The target is a bacterial DUF1349 domain-containing protein.

Target sequence: MNEPARWSLEDALVIRTDAETDFWQRTHYGFRADNGHFLSAEWTGDFTMETRVRFAPVHQYDQAGLMVRFSEDEWLKASVEFEPEGPARLGAVVTRGGYSDWSTQDFPREQREIELRVRREHATFIVEWRSVWAEWTQLRVAPLQGGAVARVGVYACSPKGEGLEARFENLRIA

Starting minibinder sequence: QIARIEFPSLPPNEAEPLERFNKVERFFLQAFLGVPDEDITDELYTVLGESEPTVEDDPKSGRPLYTKSILLRLN

All structures here are computed rather than measured, so every effect on binding is a prediction.

## Round 1: E6, F27 and F28

The thing to know about E6->D, F27->S and F28->M is that together they greatly weaken the predicted interaction. In the starting binder, F27 packs against target L9, L13, L39 and L171, F28 covers target L39, S40, A41 and I173, and E6 forms a salt bridge with target R151. The variant has no reliable binding pose. Removing both rings from this hydrophobic surface is a plausible cause, though no swap is isolated.

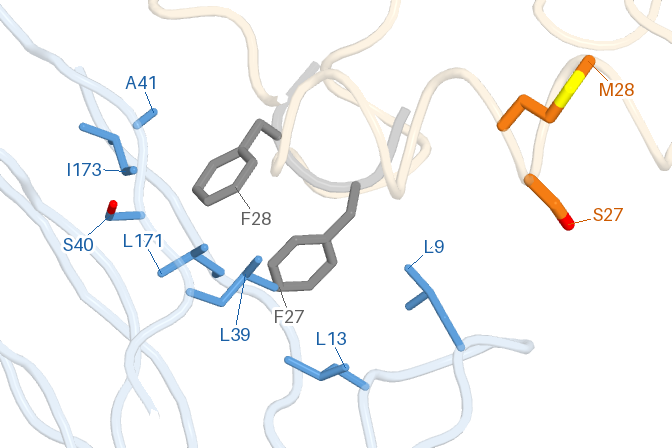
F27->S and F28->M laid onto the earlier pose near target L9, L13, L39 and I173, with old side chains gray, new ones orange and target residues blue. Each close-up shows one of several predicted models, with close polar atoms joined by dashes; some don't hold up in repeat predictions, and the text doesn't count them.

## Round 2: A3, F28 and D58

For A3->L, F28->R and D58->I, the predicted change in binding is a large decrease. The model cannot place this variant with confidence. Arginine brings a charge to the nonpolar site of binder F28, while isoleucine cannot make the hydrogen bond from binder D58 to the backbone of target N2. Either could contribute, as could enlarging binder A3, which only grazed target E42.

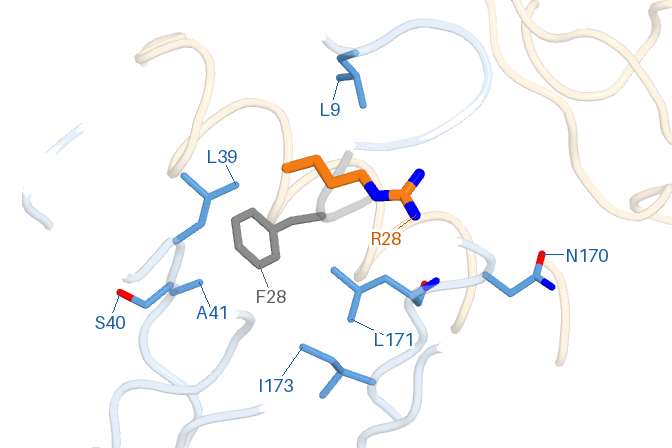
F28->R near target L39, A41 and I173.

## Round 3: L10 and P36

The takeaway for L10->N and P36->A is that predicted binding improves. Neither original loop residue holds a steady target contact. Now the backbone of binder N10 hydrogen-bonds to target E3, while binder A36 stays unengaged. Binder F32 gains packing on target A41, although binder A31 loses its packing on target R172 and binder R63 its salt bridge to target E3. The credit cannot be divided, and both swaps carry forward.

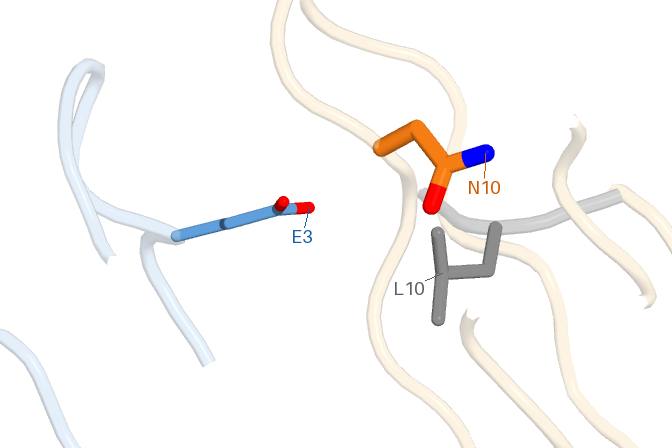
L10->N beside target E3, with the old binder laid onto the new pose.

## Round 4: P53

The P53->L variant is predicted to associate with the target far more readily than the best design so far. Neither residue at this loop position steadily touches the target. Elsewhere, binder F7 gains packing on target W7 and L39, and binder E6 loses its bridge to target R151. Releasing proline's backbone constraint may let the binder settle differently, but the contacts show no direct cause. The swap is kept.

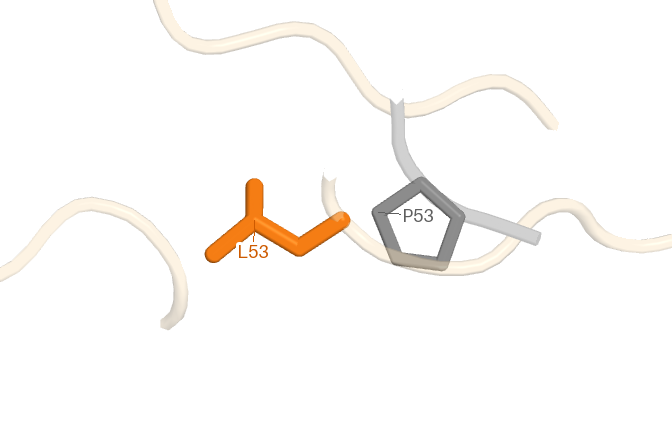
P53->L, with no target residue close enough to draw.

## Round 5: N10, F28 and L74

Relative to the best design so far, N10->F, F28->W and L74->N are likely very detrimental to binding. Binder W28 keeps most of phenylalanine's partners but misses target I173. Binder F10 loses the bond to target E3, and polar N74 gives up leucine's packing on target W43. The pose shifts, and binder Q1, I2 and A3 lose contacts with target W43 and T44. New hydrogen bonds from binder E6 to target S40 apparently cannot compensate.

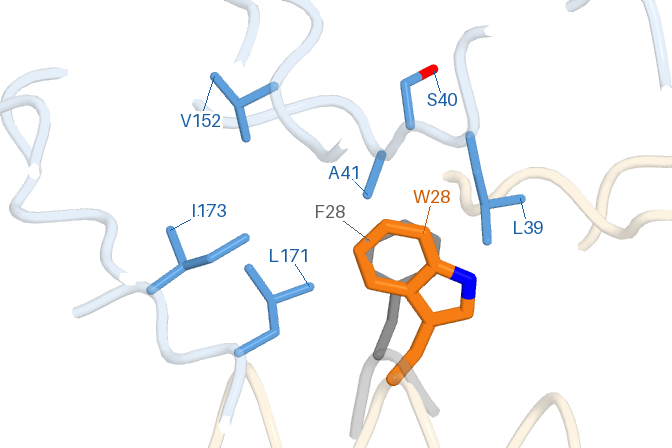
F28->W near target L39, A41, L171 and I173.

## Round 6: D57

D57->P leaves the predicted interaction about the same. Neither residue makes a steady target contact from this binder strand, which may explain why even proline is tolerated. The swap is not kept.

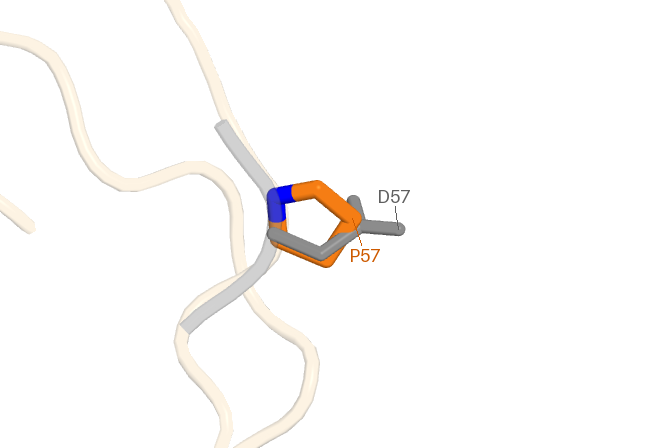
D57->P, with no target residue within drawing range.

## Round 7: P12, F28 and A31

With P12->L, F28->V and A31->F, the computed change in binding is a steep decrease. Binder F31 reaches further than alanine, adding target M49, V152, G153 and R172. However, the small V28 retains only target A41, and binder L12 loses proline's packing on target A5. The pose shifts, breaking the backbone bond between binder I2 and target T44. Extra packing at one position does not appear to offset the losses around it.

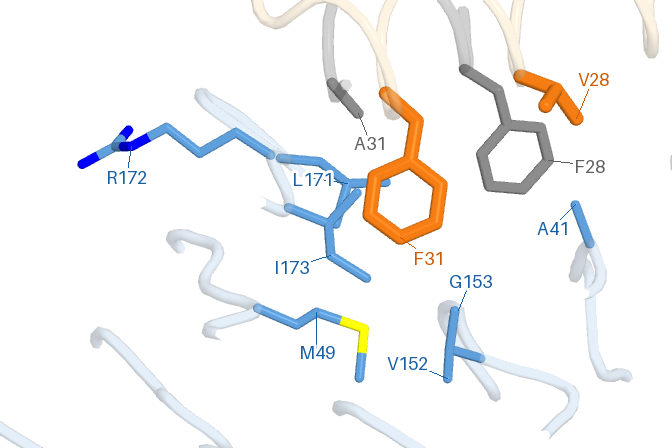
A31->F and F28->V near target A41, M49, V152 and I173.

## Round 8: R4, K23 and F27

The upshot of R4->N, K23->H and F27->D is that predicted binding deteriorates sharply. No dependable pose emerges. Binder R4 had paired with target E42 through a backbone hydrogen bond and a salt bridge, and binder K23 had rested on target L9. Asparagine cannot supply that bridge, and aspartate brings a charge to the leucines around binder F27, so there are several plausible causes.

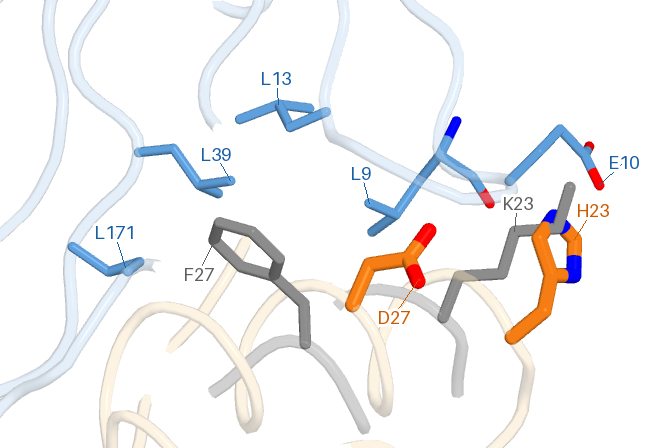
F27->D and K23->H laid onto the earlier pose near target L9, L13, L39 and L171.

## Round 9: I5, F7 and F28

The variant carrying I5->V, F7->L and F28->M is expected to associate much less readily than the best design so far. Binder V5 loses a faint contact with target A41, and L7 loses the ring's packing on target W7 and L39. Binder M28 keeps target S40 and A41 but misses L39, L171 and I173. All the replacements are hydrophobic, suggesting that size and shape matter too.

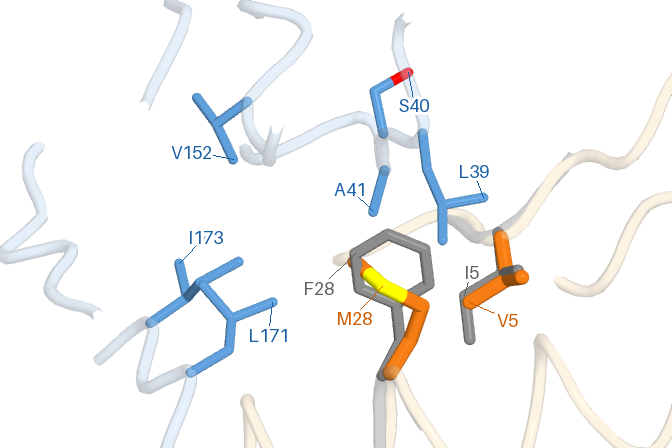
F28->M and I5->V near target L39, A41, L171 and I173.

## Round 10: E6

E6->S is likely neutral for binding, relative to the best design so far. Both residues only brush target S40. Binder E6 has already lost its bridge to target R151, so removing the charge probably costs little. Glutamate stays.

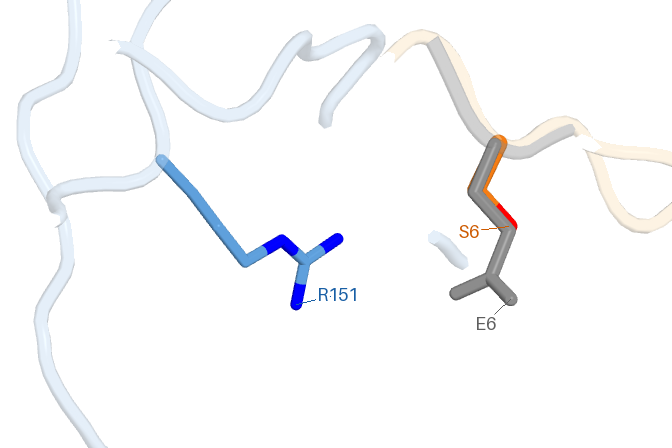
E6->S near target R151.

## Round 11: P12

P12->M makes little difference to the predicted interaction. Binder P12 packs on target A5, and flexible methionine keeps a light touch there, which may be enough. Proline is retained.

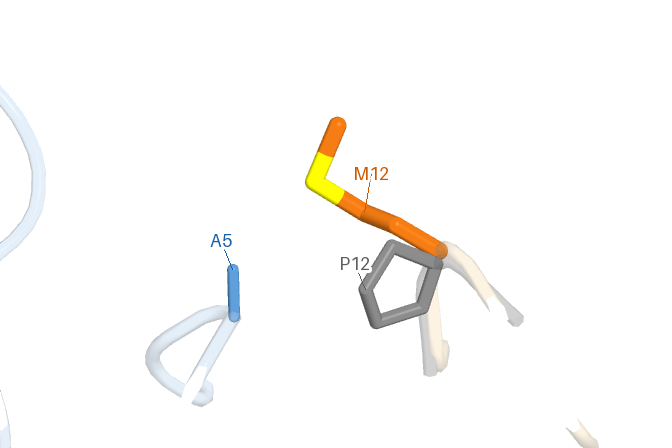
P12->M beside target A5.

## Round 12: F27

For F27->N, the modelled change in binding is a large decrease. This swap alone leaves the binder without a credible pose. A small polar amide is a poor substitute for a ring packed against target L9, L13, L39 and L171. The loss of binder F27 could therefore have been sufficient to explain rounds 1 and 8.

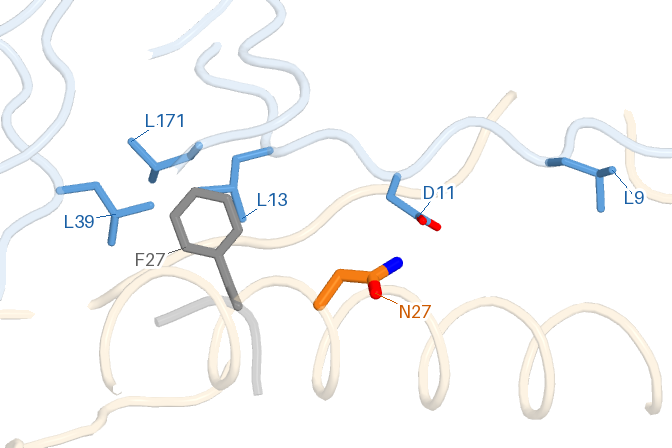
F27->N among target L9, L13, L39 and L171.

## Round 13: G34

The takeaway for G34->E is that predicted binding deteriorates. Binder E34 packs on target R172, which glycine only grazed, but forms no salt bridge with it. Binder E6 regains its bridge to target R151, while binder F7 loses target W7. The loop may need glycine's backbone freedom more than an added contact.

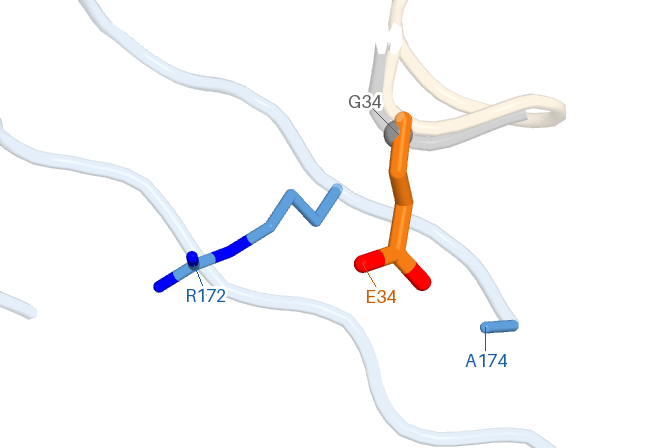
G34->E near target R172 and A174.

## Round 14: I5, S9 and K23

The variant with I5->V, S9->H and K23->Y is predicted to associate far less readily than the best design so far. Binder H9 loses serine's hydrogen bond to target E3, Y23 only skims target L9 where lysine packed, and V5 leaves target A41. Binder R20 also loses its salt bridge to target E3, and binder F7 its packing on target W7. These scattered losses implicate no single swap.

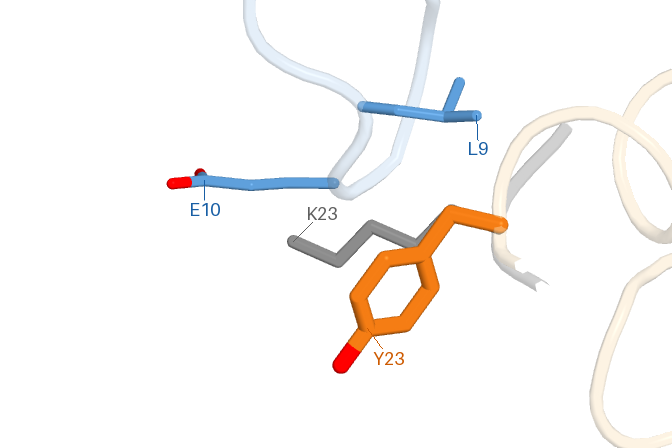
K23->Y near target L9 and E10.

## Round 15: P12

Compared with the best design so far, P12->Y is likely detrimental to binding. Unlike methionine, tyrosine keeps no steady contact with target A5. The neighboring bonds rearrange, with binder N10 and N13 gaining hydrogen bonds to target E3 as binder S9 loses its own. A bulky ring may fit this loop less easily than proline or a flexible chain.

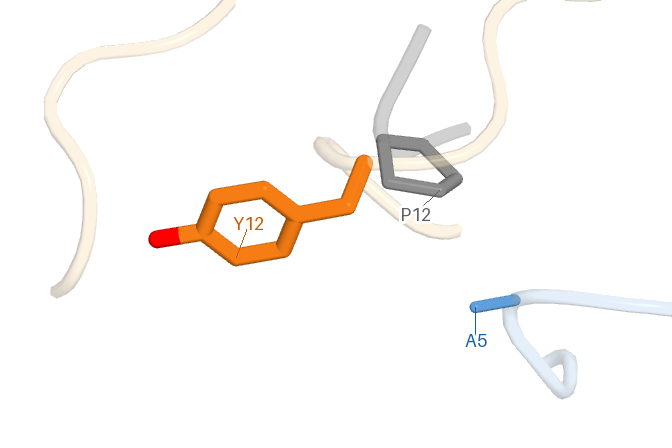
P12->Y beside target A5.

## Round 16: R4

The thing to know about R4->P is that it severely weakens the predicted interaction. The model finds no convincing pose. Proline lacks both the backbone NH used in strand pairing and arginine's positive charge, so it probably disrupts the backbone bond and the salt bridge to target E42 together. Their separate contributions remain unknown.

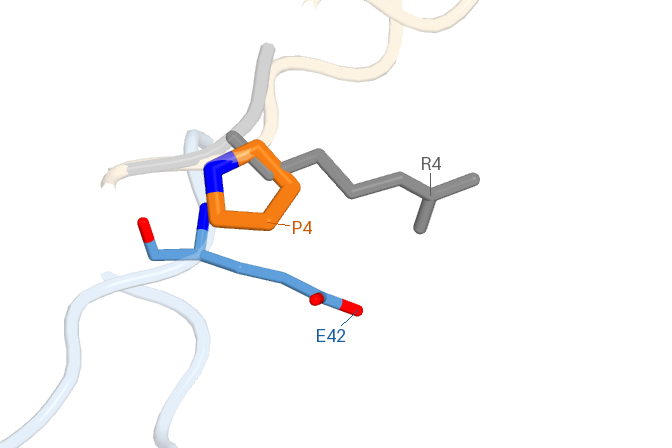
R4->P opposite target E42.

## Round 17: P8, P17 and L44

For P8->S, P17->A and L44->Q, the predicted change in binding is an increase. None of the original residues steadily contacts the target, and afterward only binder S8 brushes target E3. Binder S9 even loses its hydrogen bond to that glutamate, so the contacts do not explain the gain. Removing prolines from a strand and a helix might help the binder's own fold. All three swaps carry forward.

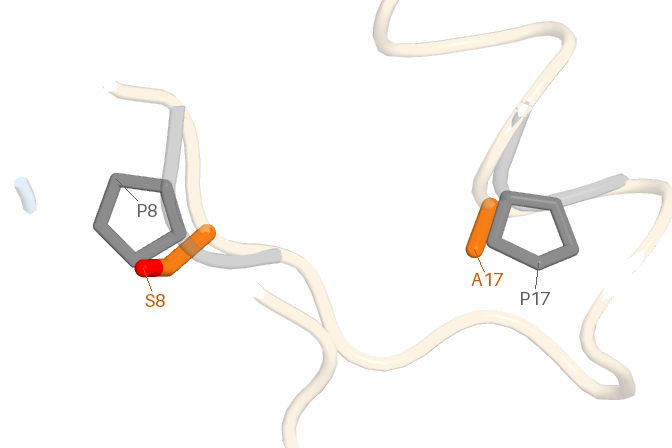
P8->S and P17->A, with no target residue near enough to draw.

## Round 18: N10

The takeaway for N10->W is that predicted binding holds steady. Binder W10 keeps the backbone hydrogen bond to target E3 and adds packing on target N2 and E3, with no evident benefit. Asparagine stays.

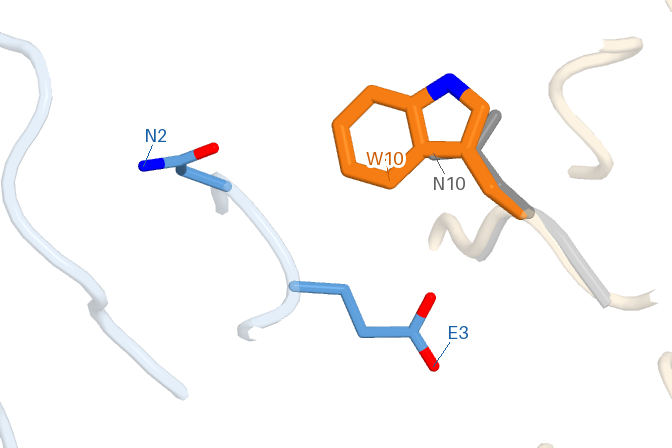
N10->W beside target N2 and E3.

## What the predictions favor

The best design overall comes from round 17 and is predicted to bind far better than the start. It carries P8->S, L10->N, P17->A, P36->A, L44->Q and P53->L.

Final sequence: QIARIEFSSNPPNEAEALERFNKVERFFLQAFLGVADEDITDEQYTVLGESELTVEDDPKSGRPLYTKSILLRLN

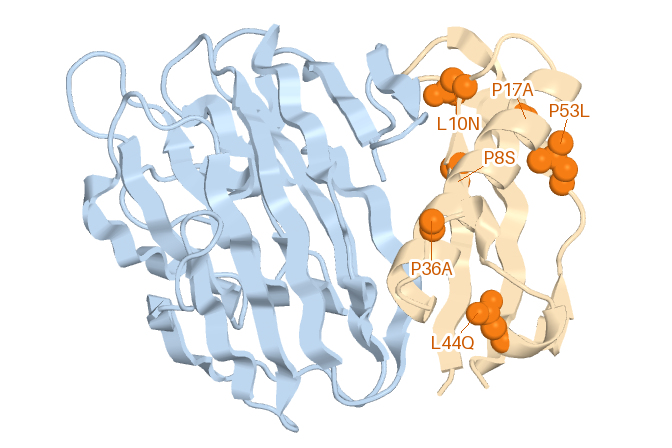
The final complex, with the target pale blue, the binder pale orange and side chains that differ from the start as orange spheres.

The predictions favor a binder that covers the target's hydrophobic strand surface with aromatic rings. Binder F27 sits on target L9, L13, L39 and L171, F28 on target L39, S40, A41 and I173, F7 on target W7 and L39, and F32 on target A41, W43 and I173. Evidence is strongest for F27. Every variant replacing F28 also fares much worse, but always with other swaps present.

They also favor strand pairing, with binder I2 and R4 bonded through their backbones to target T44 and E42. Position 4 appears to suit a positive side chain with a free backbone NH. Nearby, nonpolar binder A3 and L74 pack on target W43. Binder A31 adds a backbone bond to target I173, while binder R20 and the backbone of N10 engage target E3.

The models argue against small polar residues at binder position 27, proline at 4, tyrosine at 12 and glutamate at 34. The predicted gains come from changing residues with no steady target contact, while leaving the aromatic core and paired strand in place.